Design review of a minibinder against a MarR family regulator

The starting design was a helical minibinder of 91 residues that lay mainly along the N-terminal helix of its target, a MarR family winged helix-turn-helix transcriptional regulator from Enterobacterales. All structures and binding outcomes described here were computed, not measured.

Target sequence: MFSSEISEFRYQLTRLARQLRRISQNDPQSWSRMLVVSAIDRMGNNVTPSELAMAEDIYSSNLAVILRQLEEEGMVERKTDATDRRKTRVRLTEKGCSVLAETPR

Starting binder sequence: SAERFRSMGPLEQVEVLEERLRELEANLPDPRARAIALFRFTQAADDSEEGFDYRVRKLGEEGLLAFLDDYAEWGRRLARLRERAARLYGQ

A model of the two together, with the target as the first chain:
């Protein structure tokens, strides 16, 4: 049987997590941006925008805006694909990786 | 990482959450930096939940009783942290 103190601690974690998730979802640009950063890392840190759009179910035009903003912020960089010059590969910079360093999933 | 949070007790969990809140507070005026801080805070909270649940699976309820005083003390700090976060966003 859990003590009231241990149960209360767990309850406070639940309330905090739900509160923060709700706040994050009420700022959709912020949420979408961080989902993209997390997805680039999860997918091997060397992805095409097409692969990323499919994986995250994001319209390509919205993804292009997000990637440009992340590039302007120094979070991601683009490289021409080594085997297909028509393709662009996206990866996180050291700054982009540092956003995930304390809480990667 | 999720693995790091799985090894954390209540002390370490609350300290990380307090740091994430301070980062958010420090970056409120800058919408982009605020968004990053909020994301990191949200992820730390999710990881803390998973870490607690993992500790229950590993130690069992009886095993957690050895840390009762820690949960009580850091639970009060966690409640105050949650109230601070709520005031920032009217939640």
């Amino acid at each position: 049987m859990f003590s009231s103190e241990i149960s209360e601690f767990r309850y406070q974690l639940t309330r905090l997590a739900r509160q923060l998730r709700r706040i994050s979802q009420n700022d959709p640009q912020s949420w979408s941006r961080m989902l993209v950063v997390s997805a680039i890392d999860r997918m091997g840190n060397n992805v095409t925008p097409s692969e990323l759009a499919m994986a995250e179910d994001i319209y390509s035009s919205n993804l292009a805006v997000i990637l440009r903003q992340l590039e302007e912020e120094g979070m991601v960089e683009r490289k021409t694909d080594a085997t297909d010059r028509r393709k662009t590969r996206v990866r996180l910079t050291e700054k982009g990786c540092s956003v995930l360093a304390e809480t990667p999933r | 990482s999720a693995e790091r949070f799985r090894s954390m007790g209540p002390l370490e969990q609350v300290e990380v959450l307090e740091e994430r809140l301070r980062e958010l507070e420090a970056n409120l005026p800058d919408p982009r930096a605020r968004a990053i801080a909020l994301f990191r805070f949200t992820q730390a909270a999710d990881d803390s939940e998973e870490g607690f649940d993992y500790r229950v699976r590993k130690l069992g309820e009886e095993g957690l009783l050895a840390f009762l005083d820690d949960y009580a003390e850091w639970g009060r700090r966690l409640a105050r942290l949650r109230e601070r976060a709520a005031r920032l966003y009217g939640q």

Binder helices 3 and 5 supplied most of the interface. Their residues Phe52, Tyr71, Leu78, Phe41 and Leu38 covered a hydrophobic stripe formed by target Ile6, Phe9, Leu13, Leu16, Leu20 and Ile23. Alongside it, binder Glu49 and Asp53 paired with target Arg10, and binder Asp46 with target Arg21. Each trial was compared with its parent, the best design up to that point.

Trial 1, F39Y/D53G/R82L, was predicted to be strongly deleterious. In the parent, binder Phe39 touched target Met34, Asp53 formed a salt bridge with target Arg10, and Arg82 hydrogen-bonded to target Gln12. Glycine and leucine cannot supply those polar interactions, which may have mattered, but the variant had no reliable pose to inspect.

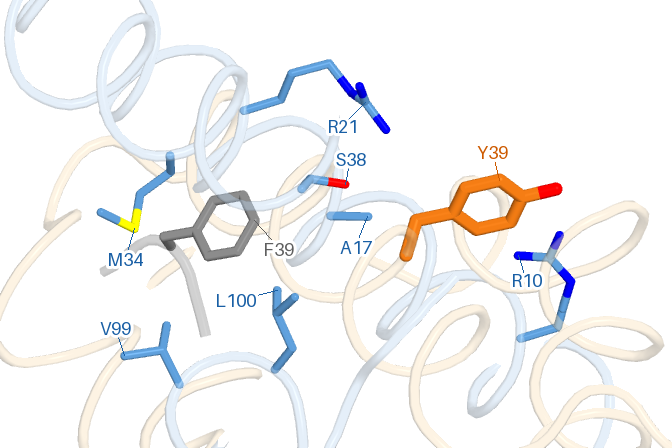
F39Y overlaid on the parent's pose near target Met34 and Ser38, with the old side chain gray, the new one orange and target residues blue. In every panel, a dashed line is a polar contact in that particular model; only those that persist from model to model count as bonds in the text.

In trial 2, A45F/L81S/R82K, predicted affinity decreased sharply. Binder Ala45 had sat against target Leu16 and Ala17, where a phenyl ring may not fit. The other replacements shortened side chains near target Leu16, and lysine may not reproduce arginine's hydrogen bond to target Gln12. The model could not place this binder with confidence.

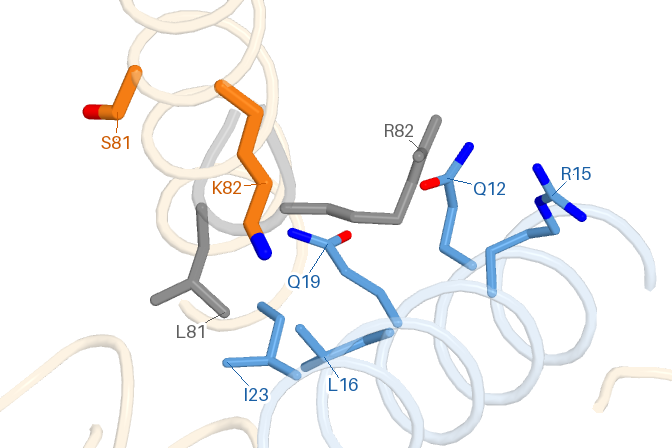
R82K and L81S overlaid on the parent's pose, with target Gln12, Arg15 and Leu16.

Trial 3, F41N/S48F/F52Q, was far less likely to bind, by the model. Binder Phe41 had covered target Leu16 and Leu20, and Phe52 had covered target Ile6, Phe9 and Arg10. No dependable complex emerged. Amides probably suited this oily surface poorly, while a ring in place of binder Ser48 may have crowded target Leu13.

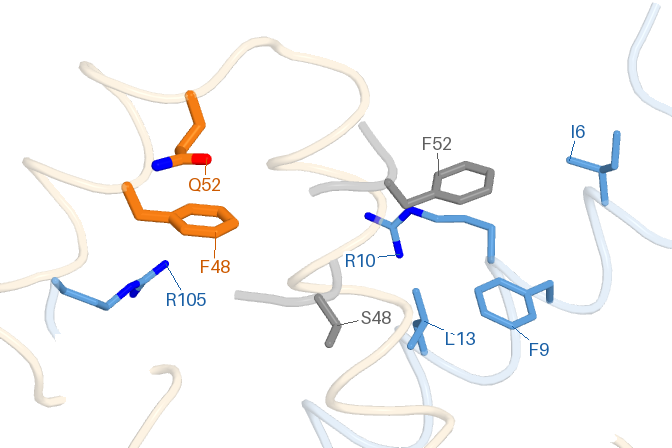
F52Q and S48F on the parent's pose, beside target Ile6, Phe9, Arg10 and Leu13.

Q43E/D46Y/V56W, in trial 4, was expected to reduce affinity greatly. It removed the charge that paired binder Asp46 with target Arg21, added an acid near target Thr103, and put a bulky indole where valine had met target Phe2. With the variant's placement uncertain, no single cause stood out.

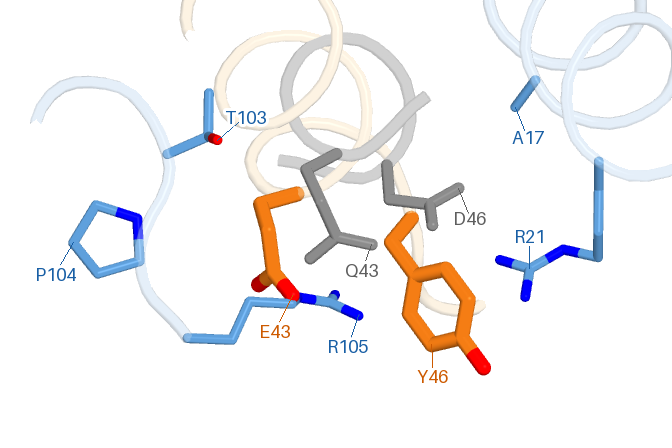
D46Y and Q43E on the parent's pose, near target Arg21 and Thr103.

Trial 5 introduced P10I/A45M/D47E, with a large decrease in predicted affinity. Binder Pro10 had rested on target Phe9, whereas Asp47 only grazed the target's C-terminal tail. Methionine may have been too long for the space beside target Leu16 and Ala17, although there was no trustworthy pose to confirm it.

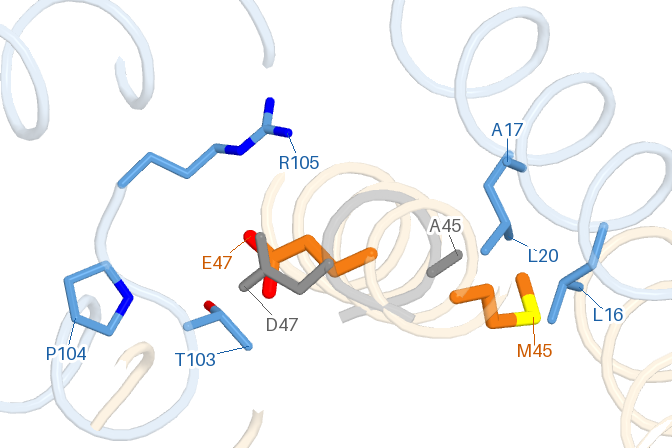
A45M and D47E on the parent's pose, with target Leu16, Ala17, Pro104 and Arg105.

Trial 6, E23Q/F41L/A85V, was predicted to be beneficial and became the parent. Binder Ala85 had hardly reached target Gln19, but valine packed against both Gln19 and Leu20, plausibly filling spare room. Binder Leu41 kept the contact with target Leu20 and gave up Leu16, while binder position 23 made no stable contact in either form. Elsewhere, binder Thr42 and Glu49 picked up target Arg21. The replacements came together, so their contributions could not be separated.

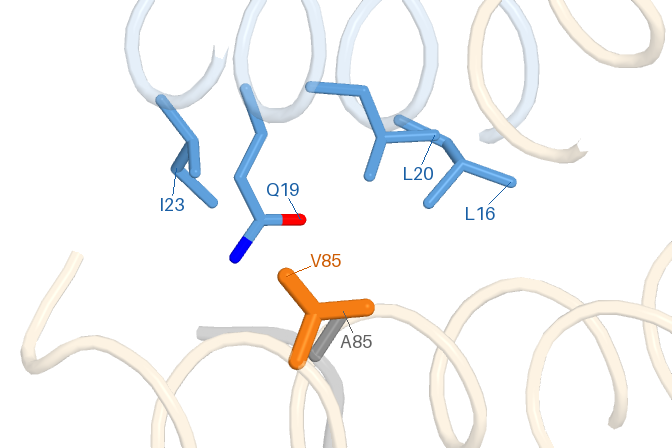
A85V among target Leu16, Gln19, Leu20 and Ile23.

With R40I/V56L/A79G, trial 7 was much less likely to bind, by the model, and its pose was unresolved. Binder Val56 had contacted target Phe2, but Arg40 and Ala79 only brushed the target in this parent, so the contacts explained little. Glycine may have destabilized binder helix 5.

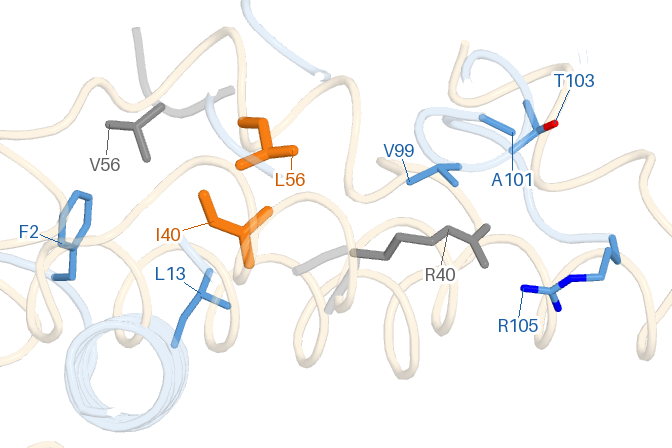
R40I and V56L on the parent's pose, with target Phe2, Val99 and Ala101.

Trial 8, L41Y/T42I/S48W, was expected to reduce affinity substantially. Binder Tyr41 reached beyond target Leu20 to Leu13 and Leu16, and Trp48 added target Phe9 and Arg10. Binder Ile42 kept threonine's packing but, lacking a hydroxyl, lost the hydrogen bond to target Ser24. Binder Leu38 also let go of target Ile23. The wider aromatic contact evidently did not compensate, and may itself have strained the fit.

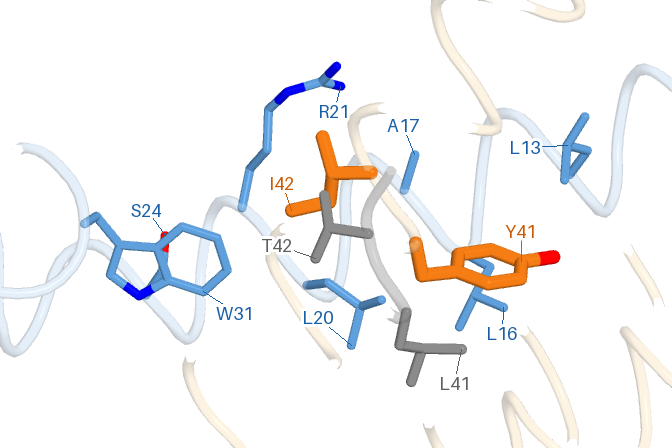
T42I and L41Y with target Leu16, Leu20, Ser24 and Trp31.

Predicted affinity decreased steeply in trial 9, V16Y/L41F/T42A, which gave no credible binding pose. Binder Val16 had made no lasting target contact, and Phe41 restored the starting residue. That left the loss of Thr42 as the likeliest cause, since alanine cannot keep its hydrogen bond to target Ser24 and offers less surface to target Leu20, Arg21 and Trp31.

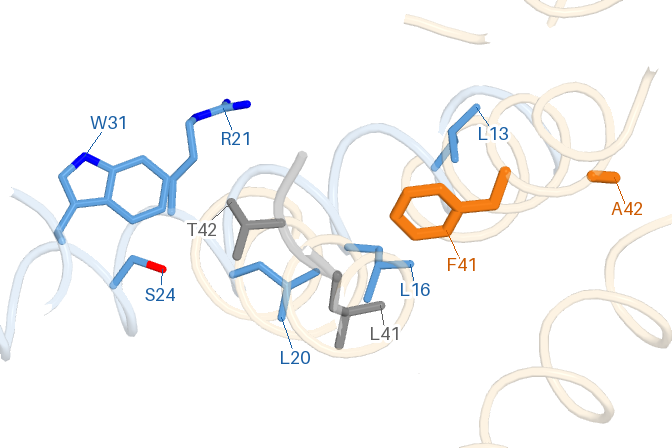
T42A and L41F on the parent's pose, near target Leu20, Arg21, Ser24 and Trp31.

Trial 10, R4D/R20N/D46A, was predicted to be highly deleterious. Binder Ala46 lost the salt bridge to target Arg21 and formed nothing in its place. Binder Asn20 lost a faint contact with target Glu102, and position 4 stayed off the interface. The pose shifted, and binder Glu49 no longer hydrogen-bonded to target Thr14. A polar partner for target Arg21 may have helped hold helix 3 in register.

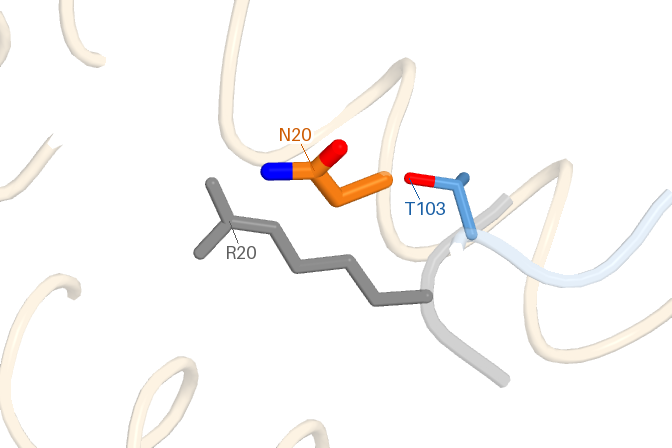
R20N near target Thr103, with the parent laid onto the variant's pose.

A35W/I36F/F52Y made trial 11 far less likely to bind, by the model, which found no convincing arrangement. Binder Ala35 had skimmed target Ser30 and Met34, and Ile36 had lain against target Met34 and Val99, so larger rings may have crowded that patch. Binder Tyr52 also brought a hydroxyl to the largely nonpolar site at target Ile6 and Phe9.

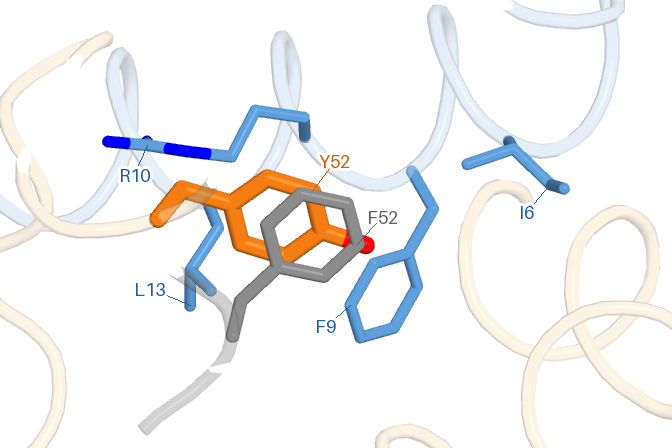
F52Y on the parent's pose, with target Ile6, Phe9, Arg10 and Leu13.

Trial 12, A45I/F52L/L64Q, brought another large decrease in predicted affinity and no reliable pose. It placed a branched side chain against target Ala17, removed the ring lying on target Phe9, and made a contact with target Ile6 polar. Any of these could have spoiled the packing.

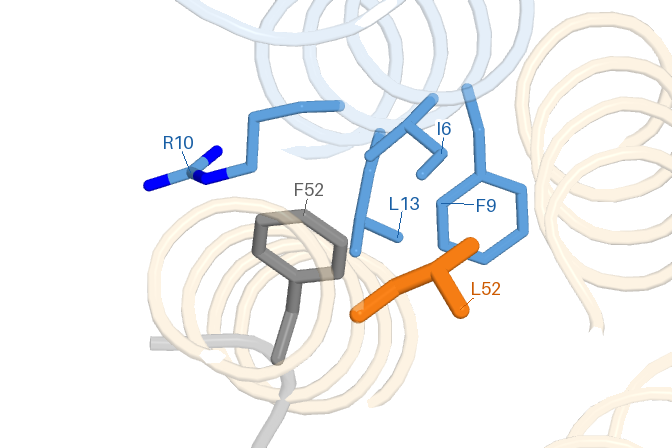
F52L on the parent's pose, beside target Ile6, Phe9 and Arg10.

Trial 13, Q23E/L41F/D53E, was predicted to be about neutral, and the parent was kept. Binder Phe41 regained target Leu16, and Glu23 remained without a stable contact. Binder Glu53 preserved the salt bridge to target Arg10, though Glu49 lost its own. Because this variant undid the other replacements of trial 6, it suggested that Val85 underlay that gain, although D53E kept the comparison from being clean.

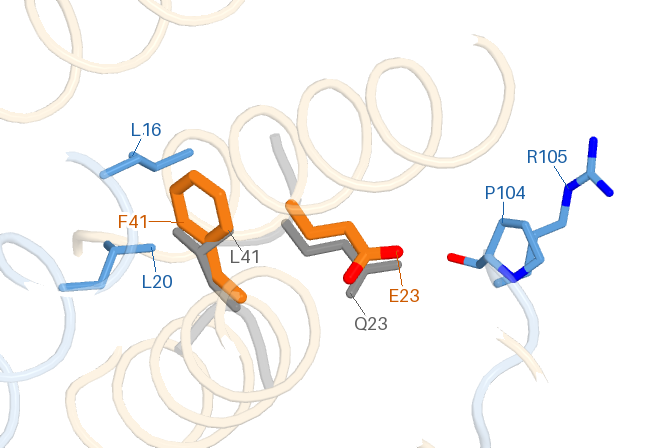
L41F and Q23E with target Leu16, Leu20, Pro104 and Arg105.

Trial 14, E19Q/Q23V/D46N, was expected to enhance affinity and was carried forward as the parent. Binder Asn46 exchanged the salt bridge to target Arg21 for a hydrogen bond and packing, so a charge there appeared dispensable. Binder Gln19 now lightly touched target Glu102 and Thr103, while Val23 stayed off the interface. Binder Arg40 gained a salt bridge to target Glu102 and a hydrogen bond to the backbone of target Leu100, and Gln43 met target Trp31. Removing the charge of binder Glu19 may have eased the approach to target Glu102, but no variant isolated it.

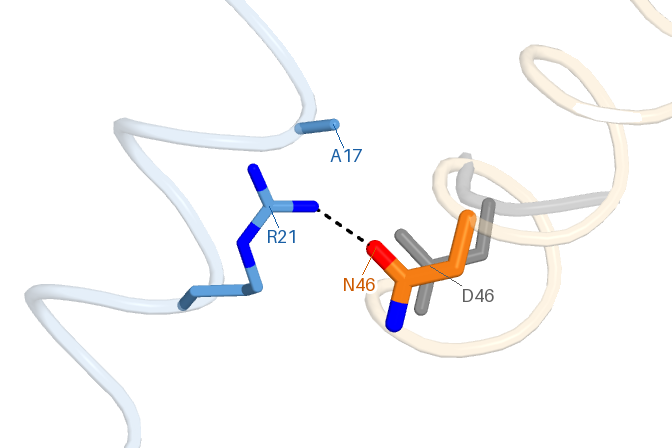
D46N beside target Ala17 and Arg21.

Trial 15, Q43R/Y71A/Y89F, was predicted to be severely deleterious, and the binder's position was left uncertain. Binder Tyr71 had covered target Ile6 and Phe9, where alanine would probably leave a gap. The new charge near target Trp31 and the hydroxyl removed near target Ile23 could also have contributed.

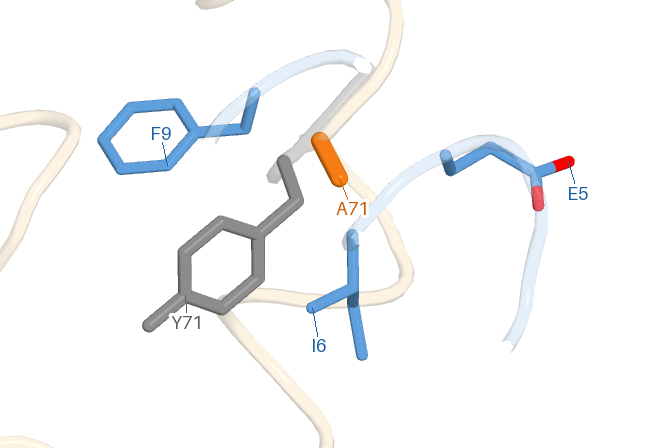
Y71A on the parent's pose, with target Glu5, Ile6 and Phe9.

In trial 16, R40Q/A45Q/E61D, predicted affinity decreased greatly. Binder Gln40 hydrogen-bonded to the backbone of target Val99 but lost arginine's bonds to target Leu100, Ala101 and Glu102. Binder Asp61 still touched target Phe2. Binder Gln45 reached past target Ala17 to Leu13, Leu16 and Leu20, while Thr42 lost target Leu20, Arg21 and Ser24, as though the longer side chain had propped the helices apart.

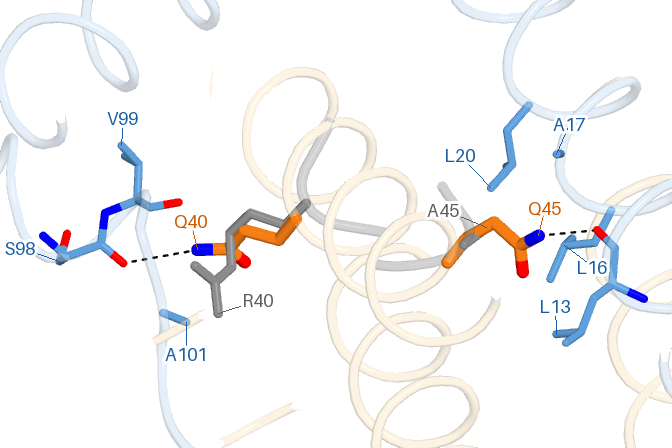
R40Q and A45Q with target Leu13, Ala17, Leu20, Val99 and Ala101.

The best design was that of trial 14, which carried E19Q/E23V/F41L/D46N/A85V relative to the start. It was far more likely to bind than the starting design, by the model, and its interface was predicted with confidence.

Final binder sequence: SAERFRSMGPLEQVEVLEQRLRVLEANLPDPRARAIALFRLTQAANDSEEGFDYRVRKLGEEGLLAFLDDYAEWGRRLARLRERVARLYGQ

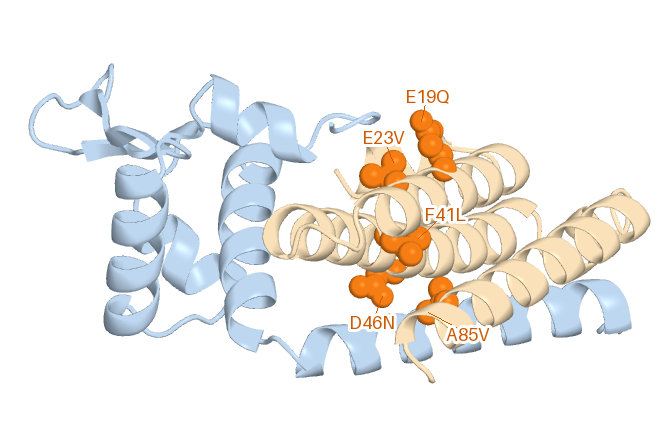
The final complex, with the target pale blue, the binder pale orange and side chains that differ from the start as orange spheres.

Every trial combined replacements, so the preferences at single positions remain inferences. The predictions favored a close hydrophobic cover for the target's N-terminal helix: binder Phe52 and Tyr71 over target Ile6 and Phe9, leucine or phenylalanine at binder position 41 against target Leu20, and binder Val85 beside target Gln19 and Leu20. Around that cover they favored polar partners, namely binder Thr42 for target Ser24, Asn46 for target Arg21, Arg82 for target Gln12, and Arg40 for target Glu102 and the nearby backbone. They also favored keeping binder Ala45 and Ser48 small where they faced target Ala17 and Leu13. The changes to avoid, by these predictions, were added bulk at those close positions, replacement of the rings over target Phe9, and loss of the flanking hydrogen bonds, even in exchange for more contact.